# A minibinder against a DUF2188 domain-containing protein

## The starting interface

The starting design is a 94-residue minibinder that lays its helices 1 and 4 against a helix of the target, a DUF2188 domain-containing protein from Actinomycetes. The target sequence may represent one domain of that protein.

Target sequence: MATSVTHEVWIELCSGGRAFVGQEIATRAEASAIANTWIRIARDEPDGMHETMTGSGIVVRGSAIVAVRVQKEVPRRPLAPPRDGSWL

Starting design: SLALYSIPREAVNDALEAVEERARLYRRQGRERAARAVFRAALDVLREMGLHSYAREFEERYGRLIPPKGRPPEPQRRMARFLRWLLRKAMRRR

The two are predicted to dock like this:
Amino acid sequence: MATSVTHEVWIELCSGGRAFVGQEIATRAEASAIANTWIRIARDEPDGMHETMTGSGIVVRGSAIVAVRVQKEVPRRPLAPPRDGSWL
Amino acid sequence: SLALYSIPREAVNDALEAVEERARLYRRQGRERAARAVFRAALDVLREMGLHSYAREFEERYGRLIPPKGRPPEPQRRMARFLRWLLRKAMRRR
Repeated sequence: MATSVTHEVWIELCSGGRAFVGQEIATRAEASAIANTWIRIARDEPDGMHETMTGSGIVVRGSAIVAVRVQKEVPRRPLAPPRDGSWL
Repeated sequence: SLALYSIPREAVNDALEAVEERARLYRRQGRERAARAVFRAALDVLREMGLHSYAREFEERYGRLIPPKGRPPEPQRRMARFLRWLLRKAMRRR
């Protein structure tokens, strides 16, 4: 199928690190909803502790979030690139 | 005793946009049953979360596409999990 576009959502932390909060998301609307959720956490819950993805074991405080980004992905190769939050 | 909670309108709008785009994706793939299952998931979760005015409007708009209740297929279960996560994360304690 020529339409196998996916989306990623990740957060930038004040420490300089990054964490994925959504991967392999089929629709832009779903990715935006995830992103908006994390924007609300950063804005409204500075002391709230939230796991970045189910089962990730990575928990972030809302005040640590400095940006939330959605990135469109088009599969281009069979092997996945590194997914450790080093995307910039 | 349970704390009172509310869900902001923008989160409900995000949820509904996700439902509509997911349903459109399934239809482009020729997966009509999956698309209808997504609408069933949305209606059920709106009712579960107490969003009854949104549920009524959703049923009015999409009711002809909403399959009757039954054993939920995988697309319905997946969408319901996503919507529950989304709306629960948006709940604000009053």

Every structure and effect described here is predicted, and none rests on a measurement.

On binder helix 1, D14 touches target A33, hydrogen-bonds to target N36 and forms a salt bridge with target R40. Further along, A18, E21 and L25 cover the stretch from target T27 to E30, and R22 pairs with target E30. On binder helix 4, F82, W85, L86 and K89 lie along target E30, A33, I34 and T37, with K89 also reaching target H50 on a strand. Throughout, residues belong to the binder unless marked as the target's.

## Helix 4 and its surroundings

Trial 1 makes the substitutions E21V/F82W/L86S. E21 lies against target T27 and A29 and hydrogen-bonds to the backbone of target R28 and A29, F82 covers target E30 and I34, and L86 touches target A33. Predicted binding is greatly reduced, and the starting design is kept. The variant has no reliable placement on the target. Lost hydrogen bonds, a bulkier ring and weaker nonpolar packing could each contribute.

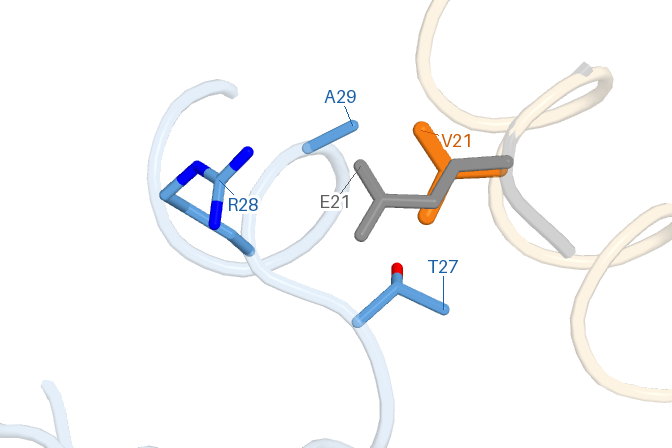
E21V is overlaid on the earlier pose, with the old side chain in gray, the new one in orange and target T27, R28 and A29 in blue. Dashes in these pictures mark polar contacts in a single prediction; the text counts only contacts that most of the models share.

Trial 2 tests W85L, replacing a ring that rests on target I34 and T37. The substitution is computed to be strongly unfavorable, and no dependable complex emerges. Leucine is also hydrophobic, so the site probably needs the breadth or shape of the indole as well.

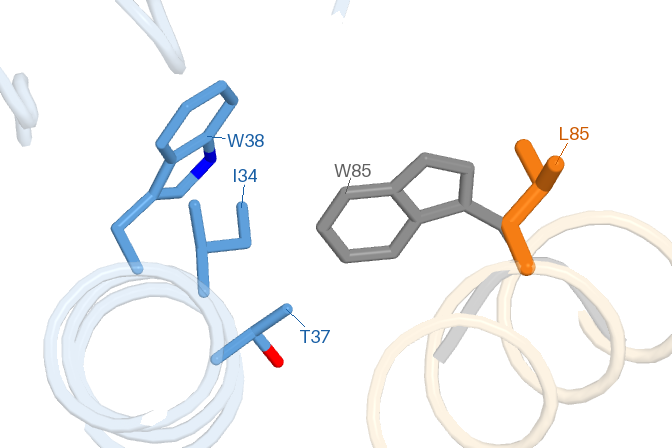
W85L is overlaid on the earlier pose beside target I34, T37 and W38.

Trial 3 introduces R71P in the loop before helix 4, where the arginine has no lasting contact with the target. Predicted binding is greatly improved, and this variant becomes the best design so far. The proline makes no lasting contact either, so the interface does not explain the gain. One possibility is that its restricted backbone steadies the loop and helps position helix 4.

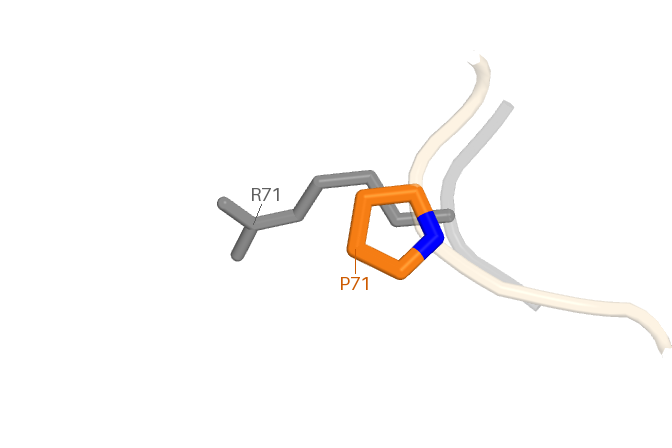
R71P is shown in its loop, with no target residue near enough to draw.

## The edge near target R40

In trial 4, A11F enlarges a helix 1 residue that only grazes target R40. Predicted binding is reduced relative to the R71P design. The new ring does lie against target R40, but fitting a large group at this edge may cost more than the contact returns.

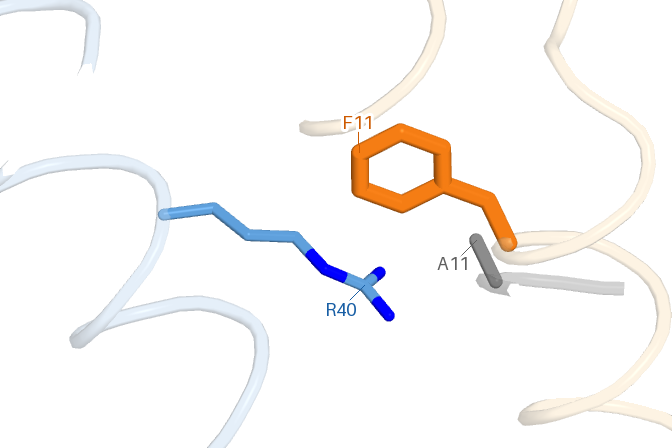
A11F is shown beside target R40.

Trial 5 makes L87F at a helix 4 position with no persistent target contact. The result is a large reduction in predicted binding. The phenylalanine also stays off the target, while binder R92 now approaches the similarly charged target R43. The ring may disturb the binder's own packing and encourage that repulsion, though the link is uncertain.

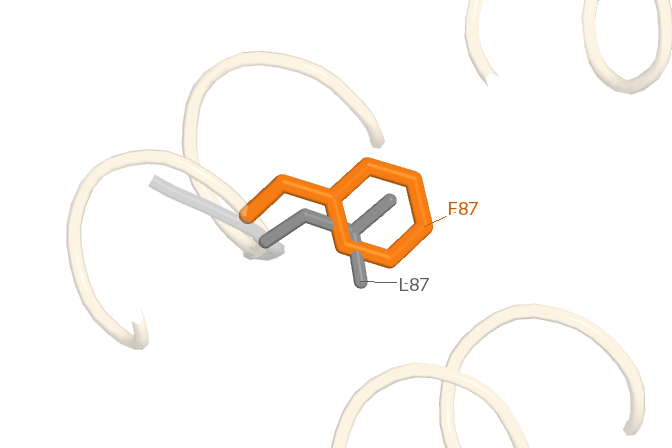
L87F is shown on helix 4, with no target residue in drawing range.

Trial 6 uses A11G to remove the methyl group that brushes target R40. Predicted binding is essentially unchanged, and alanine is kept. Glycine has no stable target contact, although F82 now meets target M53, and W85 meets target W38 and hydrogen-bonds to the backbone of target E51. The methyl group appears dispensable, and the added contacts bring no net benefit.

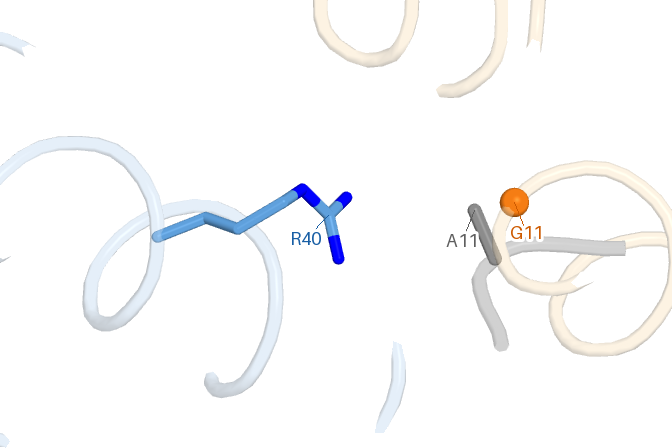
A11G is shown near target R40.

## The target's helical face and the binder's periphery

Trial 7 places W85Q at the tryptophan that covers target I34 and T37. Predicted binding is sharply reduced, and the binder cannot be placed with confidence. Since neither polar glutamine nor nonpolar leucine can stand in, the large aromatic surface is probably what matters.

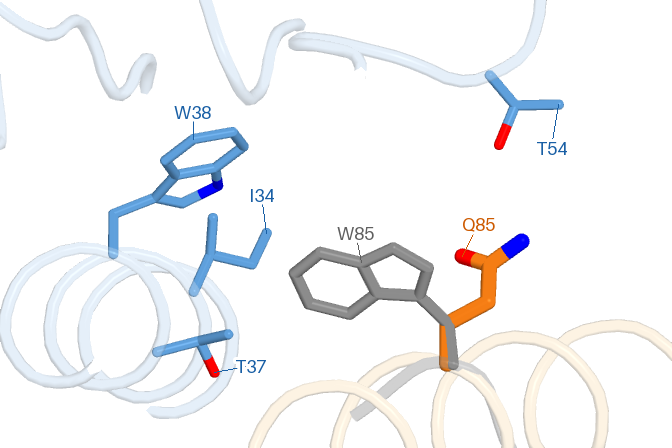
W85Q is overlaid on the earlier pose with target I34, T37, W38 and T54.

Trial 8 combines A11G/A18W. A11 lies at the fringe of target R40, whereas A18 sits against target A29 and E30. The pair is computed to be highly unfavorable and yields no well-defined complex. Because A11G alone is neutral, A18W is the likely cause, presumably because tryptophan cannot fit where the helices approach closely.

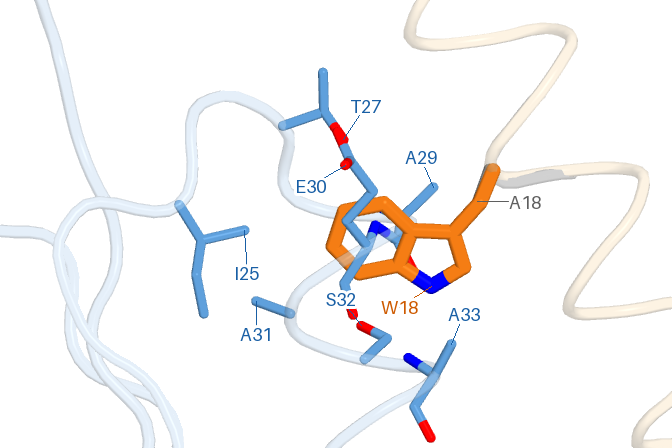
A18W is overlaid on the earlier pose among target residues including T27, A29, E30 and A33.

Trial 9 makes F82Y/A90D, altering the ring over target E30 and I34 and an alanine in marginal contact with target R40. Predicted binding is greatly reduced, leaving the binding geometry uncertain. Both substitutions add polar groups that may be costly to shield from water, and aspartate is also a poor helix former. Their effects cannot be separated here.

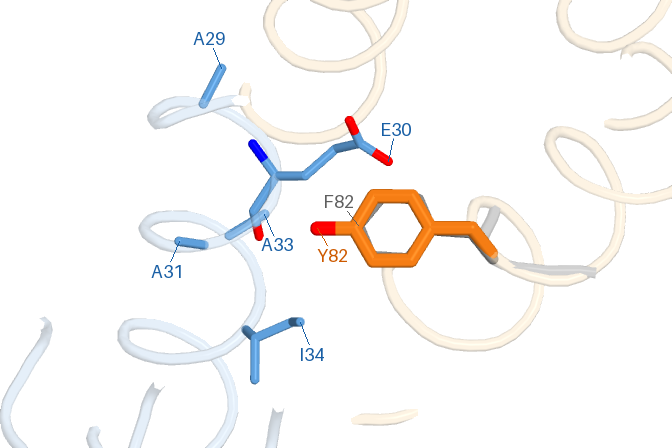
F82Y is overlaid on the earlier pose near target residues including E30, A33 and I34.

Trial 10 applies L4D/P73S/R78E to two loop positions and one on helix 4, none in regular contact with the target. Predicted binding is improved, and all three join R71P in the best design so far. The new residues make no regular contact either, and A18 loses its packing with target A29, so contacts do not account for the gain. A shift toward negative charge may ease repulsion within the arginine-rich binder or with the target's arginines.

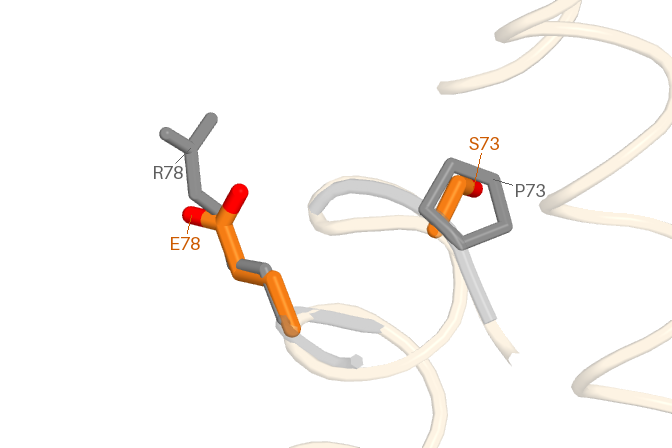
R78E and P73S are shown, with no target residue close enough to include.

Trial 11 tests D14Y/F82R/K89N. D14 engages target A33, N36 and R40, F82 lies over target E30 and I34, and K89 touches target T37 and hydrogen-bonds to target H50. The combination is computed to be very unfavorable, with no trustworthy bound arrangement. It removes a salt bridge, puts a charge beside a nonpolar patch and shortens a long hydrogen-bond donor, any of which could be responsible.

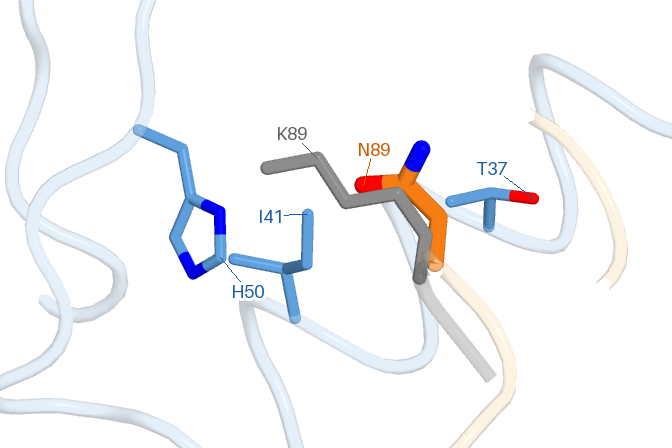
K89N is overlaid on the earlier pose with target T37, I41 and H50.

Trial 12 introduces S1G/E60R/A90M. Of the original residues, only A90 reaches the target, skimming its R40. Predicted binding stays about the same, and the set is not carried forward. M90 settles against target T37 and R40, A18 regains target A29, and a backbone hydrogen bond links K89 with target R40. Position 90 seems to have room for a flexible nonpolar chain, with no evident advantage in this combination.

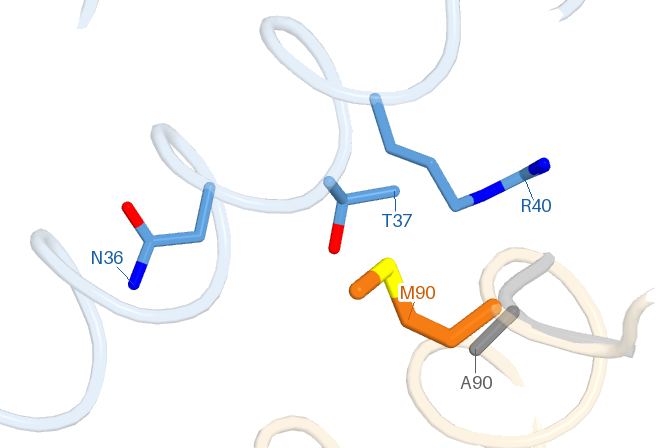
A90M is shown with target N36, T37 and R40.

Trial 13 makes A11L at the alanine that lightly contacts target R40. Predicted binding is strongly reduced. The leucine meets target N36, T37 and R40, and the binder shifts: P8 reaches target R40, A18 target A29 and L86 target I34, while W85 loses target T37. With glycine tolerated and phenylalanine also unfavorable, position 11 appears to need a small residue. Branched leucine may act as a wedge that displaces more useful packing.

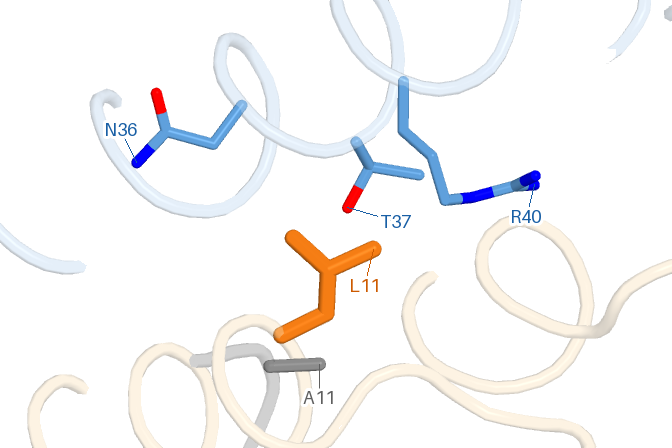
A11L is shown beside target N36, T37 and R40.

## The region around target T27 and E30

In trial 14, R22N replaces the arginine that forms a salt bridge with target E30. A large reduction in predicted binding follows, and the binder has no clear position on the target. Asparagine is short and neutral, which suggests that the charge and reach of arginine help anchor helix 1.

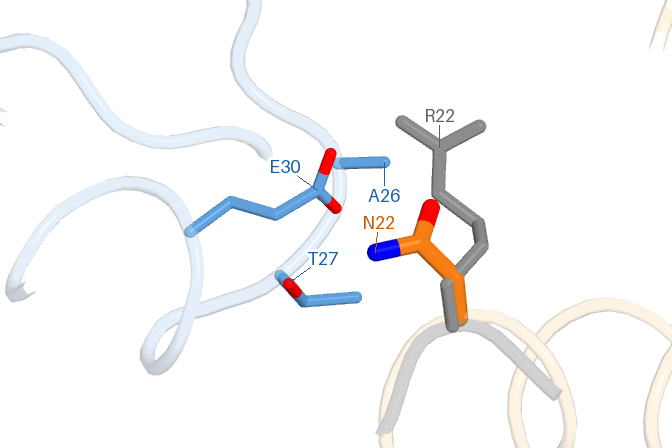
R22N is overlaid on the earlier pose with target A26, T27 and E30.

Trial 15 pairs N13Q/L25I. N13 has no consistent target contact, and L25 rests on the loop residues A26 and T27 of the target. The pair is computed to be favorable and is carried into the best design so far. Q13 remains off the interface, while I25 contacts target M1, T3 and T27. R22 adds packing with target M1 and E30, and Y26 also meets target M1. Engaging the target's N terminus plausibly explains the gain, although neither substitution is tested alone.

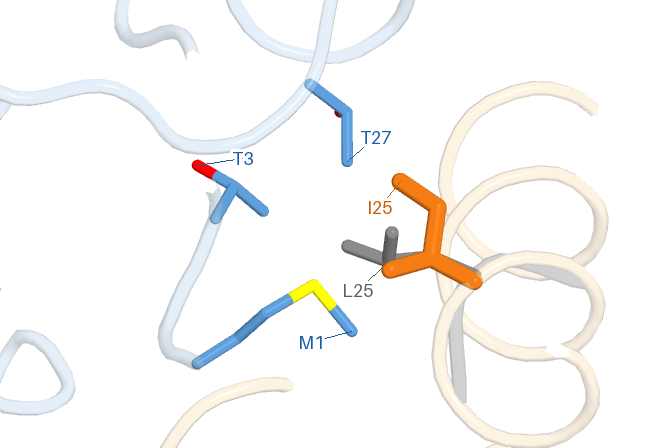
L25I is shown with target M1, T3 and T27, the earlier binder overlaid on the new pose.

Trial 16 makes R22M/K89Q. R22 now touches target M1 as well as pairing with target E30, and K89 lies on target T37 and hydrogen-bonds to target H50. Predicted binding is greatly reduced. M22 contacts target T27 instead, and Q89 keeps target T37 without the hydrogen bond. I25 and Y26 lose target M1, and Q29 loses a hydrogen bond to the backbone of target A2. The result agrees with R22N in suggesting a need for arginine, but K89Q may share the blame.

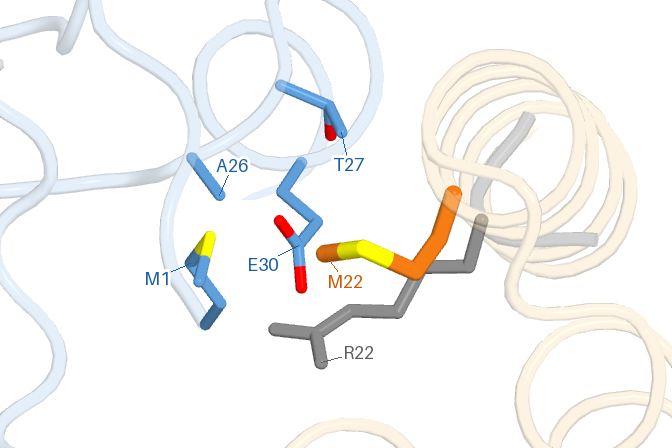
R22M is shown with target M1, A26, T27 and E30.

Trial 17 tests E78R/W85A. In the best design so far, E78 hydrogen-bonds to the backbone of target M1, and W85 covers target I34 and T37. Together the substitutions are computed to be strongly unfavorable. Neither new residue holds a target contact, and the binder moves, bringing L86 to target I34 and K89 to target I41 and E51 while R22 and I25 leave target M1. Loss of the indole could suffice, given the other W85 variants, though the charge reversal may add to it.

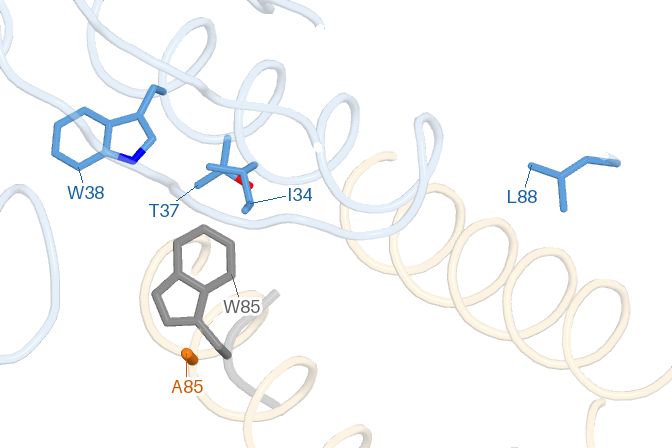
W85A is shown with target I34, T37, W38 and L88.

Trial 18 introduces E17Y/E74V, where E17 just reaches target A29 and E74 has no sustained target contact. Predicted binding is reduced, and the pair is not kept. Y17 still only grazes target A29, V74 stays off the target, and E78 loses its hydrogen bond to target M1. Removing two negative charges may upset the binder's charge balance or the start of helix 4 without supplying useful packing.

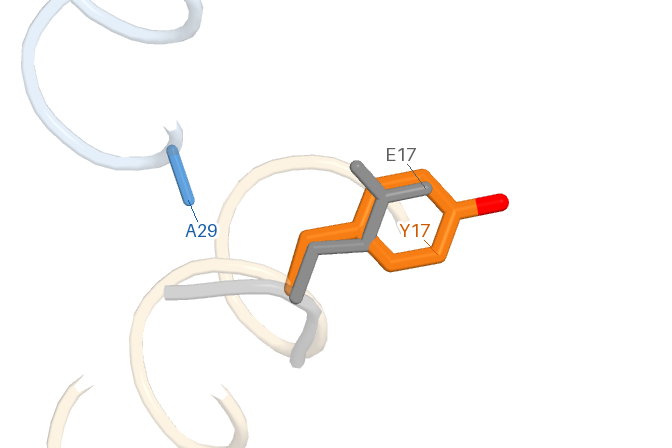
E17Y is shown beside target A29.

## The whole interface

The best design overall comes from trial 15 and carries L4D/N13Q/L25I/R71P/P73S/R78E.

Final design: SLADYSIPREAVQDALEAVEERARIYRRQGRERAARAVFRAALDVLREMGLHSYAREFEERYGRLIPPKGPPSEPQREMARFLRWLLRKAMRRR

Its predicted binding is greatly improved over the start, and its interface is modelled with confidence. It keeps the main contacts along the target helix and extends to the target's N terminus. Binder R92 lies near target R40, a possible remaining source of repulsion.

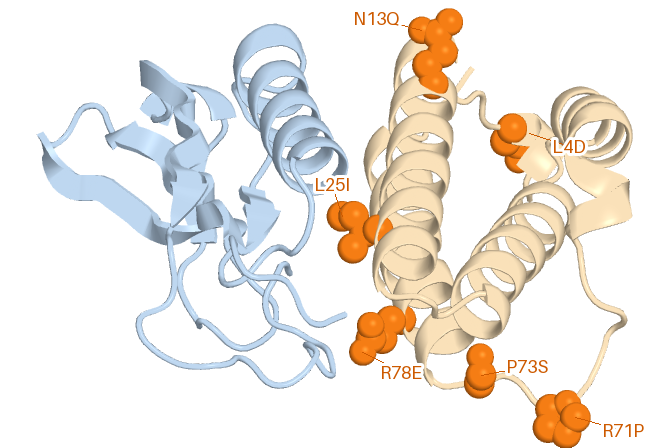
The final complex is shown with the target in pale blue, the binder in pale orange and the side chains that differ from the start as orange spheres.

The predictions favor a nonpolar center flanked by polar anchors. The clearest requirements, each supported by single substitutions, are tryptophan at binder position 85 over target I34 and T37, and a long positive side chain, arginine, at 22 opposite target E30. They also favor keeping the nonpolar F82 and L86 by target I34 and A33, the acidic D14 by target N36 and R40, E21 at the backbone of target A29, and K89 by target H50, although these are changed only in combinations.

At the periphery, the favored design gathers R22, I25 and Y26 around target M1, with Q29 and E78 hydrogen-bonding to the target's N-terminal backbone. Proline at 71 is strongly favored despite making no lasting target contact, and a less positive binder surface may help. The predictions argue against bulky residues at 11 and probably 18, phenylalanine at 87, smaller side chains at 85 and loss of the charge at 22. Added contacts at the edge near target R40 bring no predicted benefit in these trials, and are best avoided where they shift the central packing.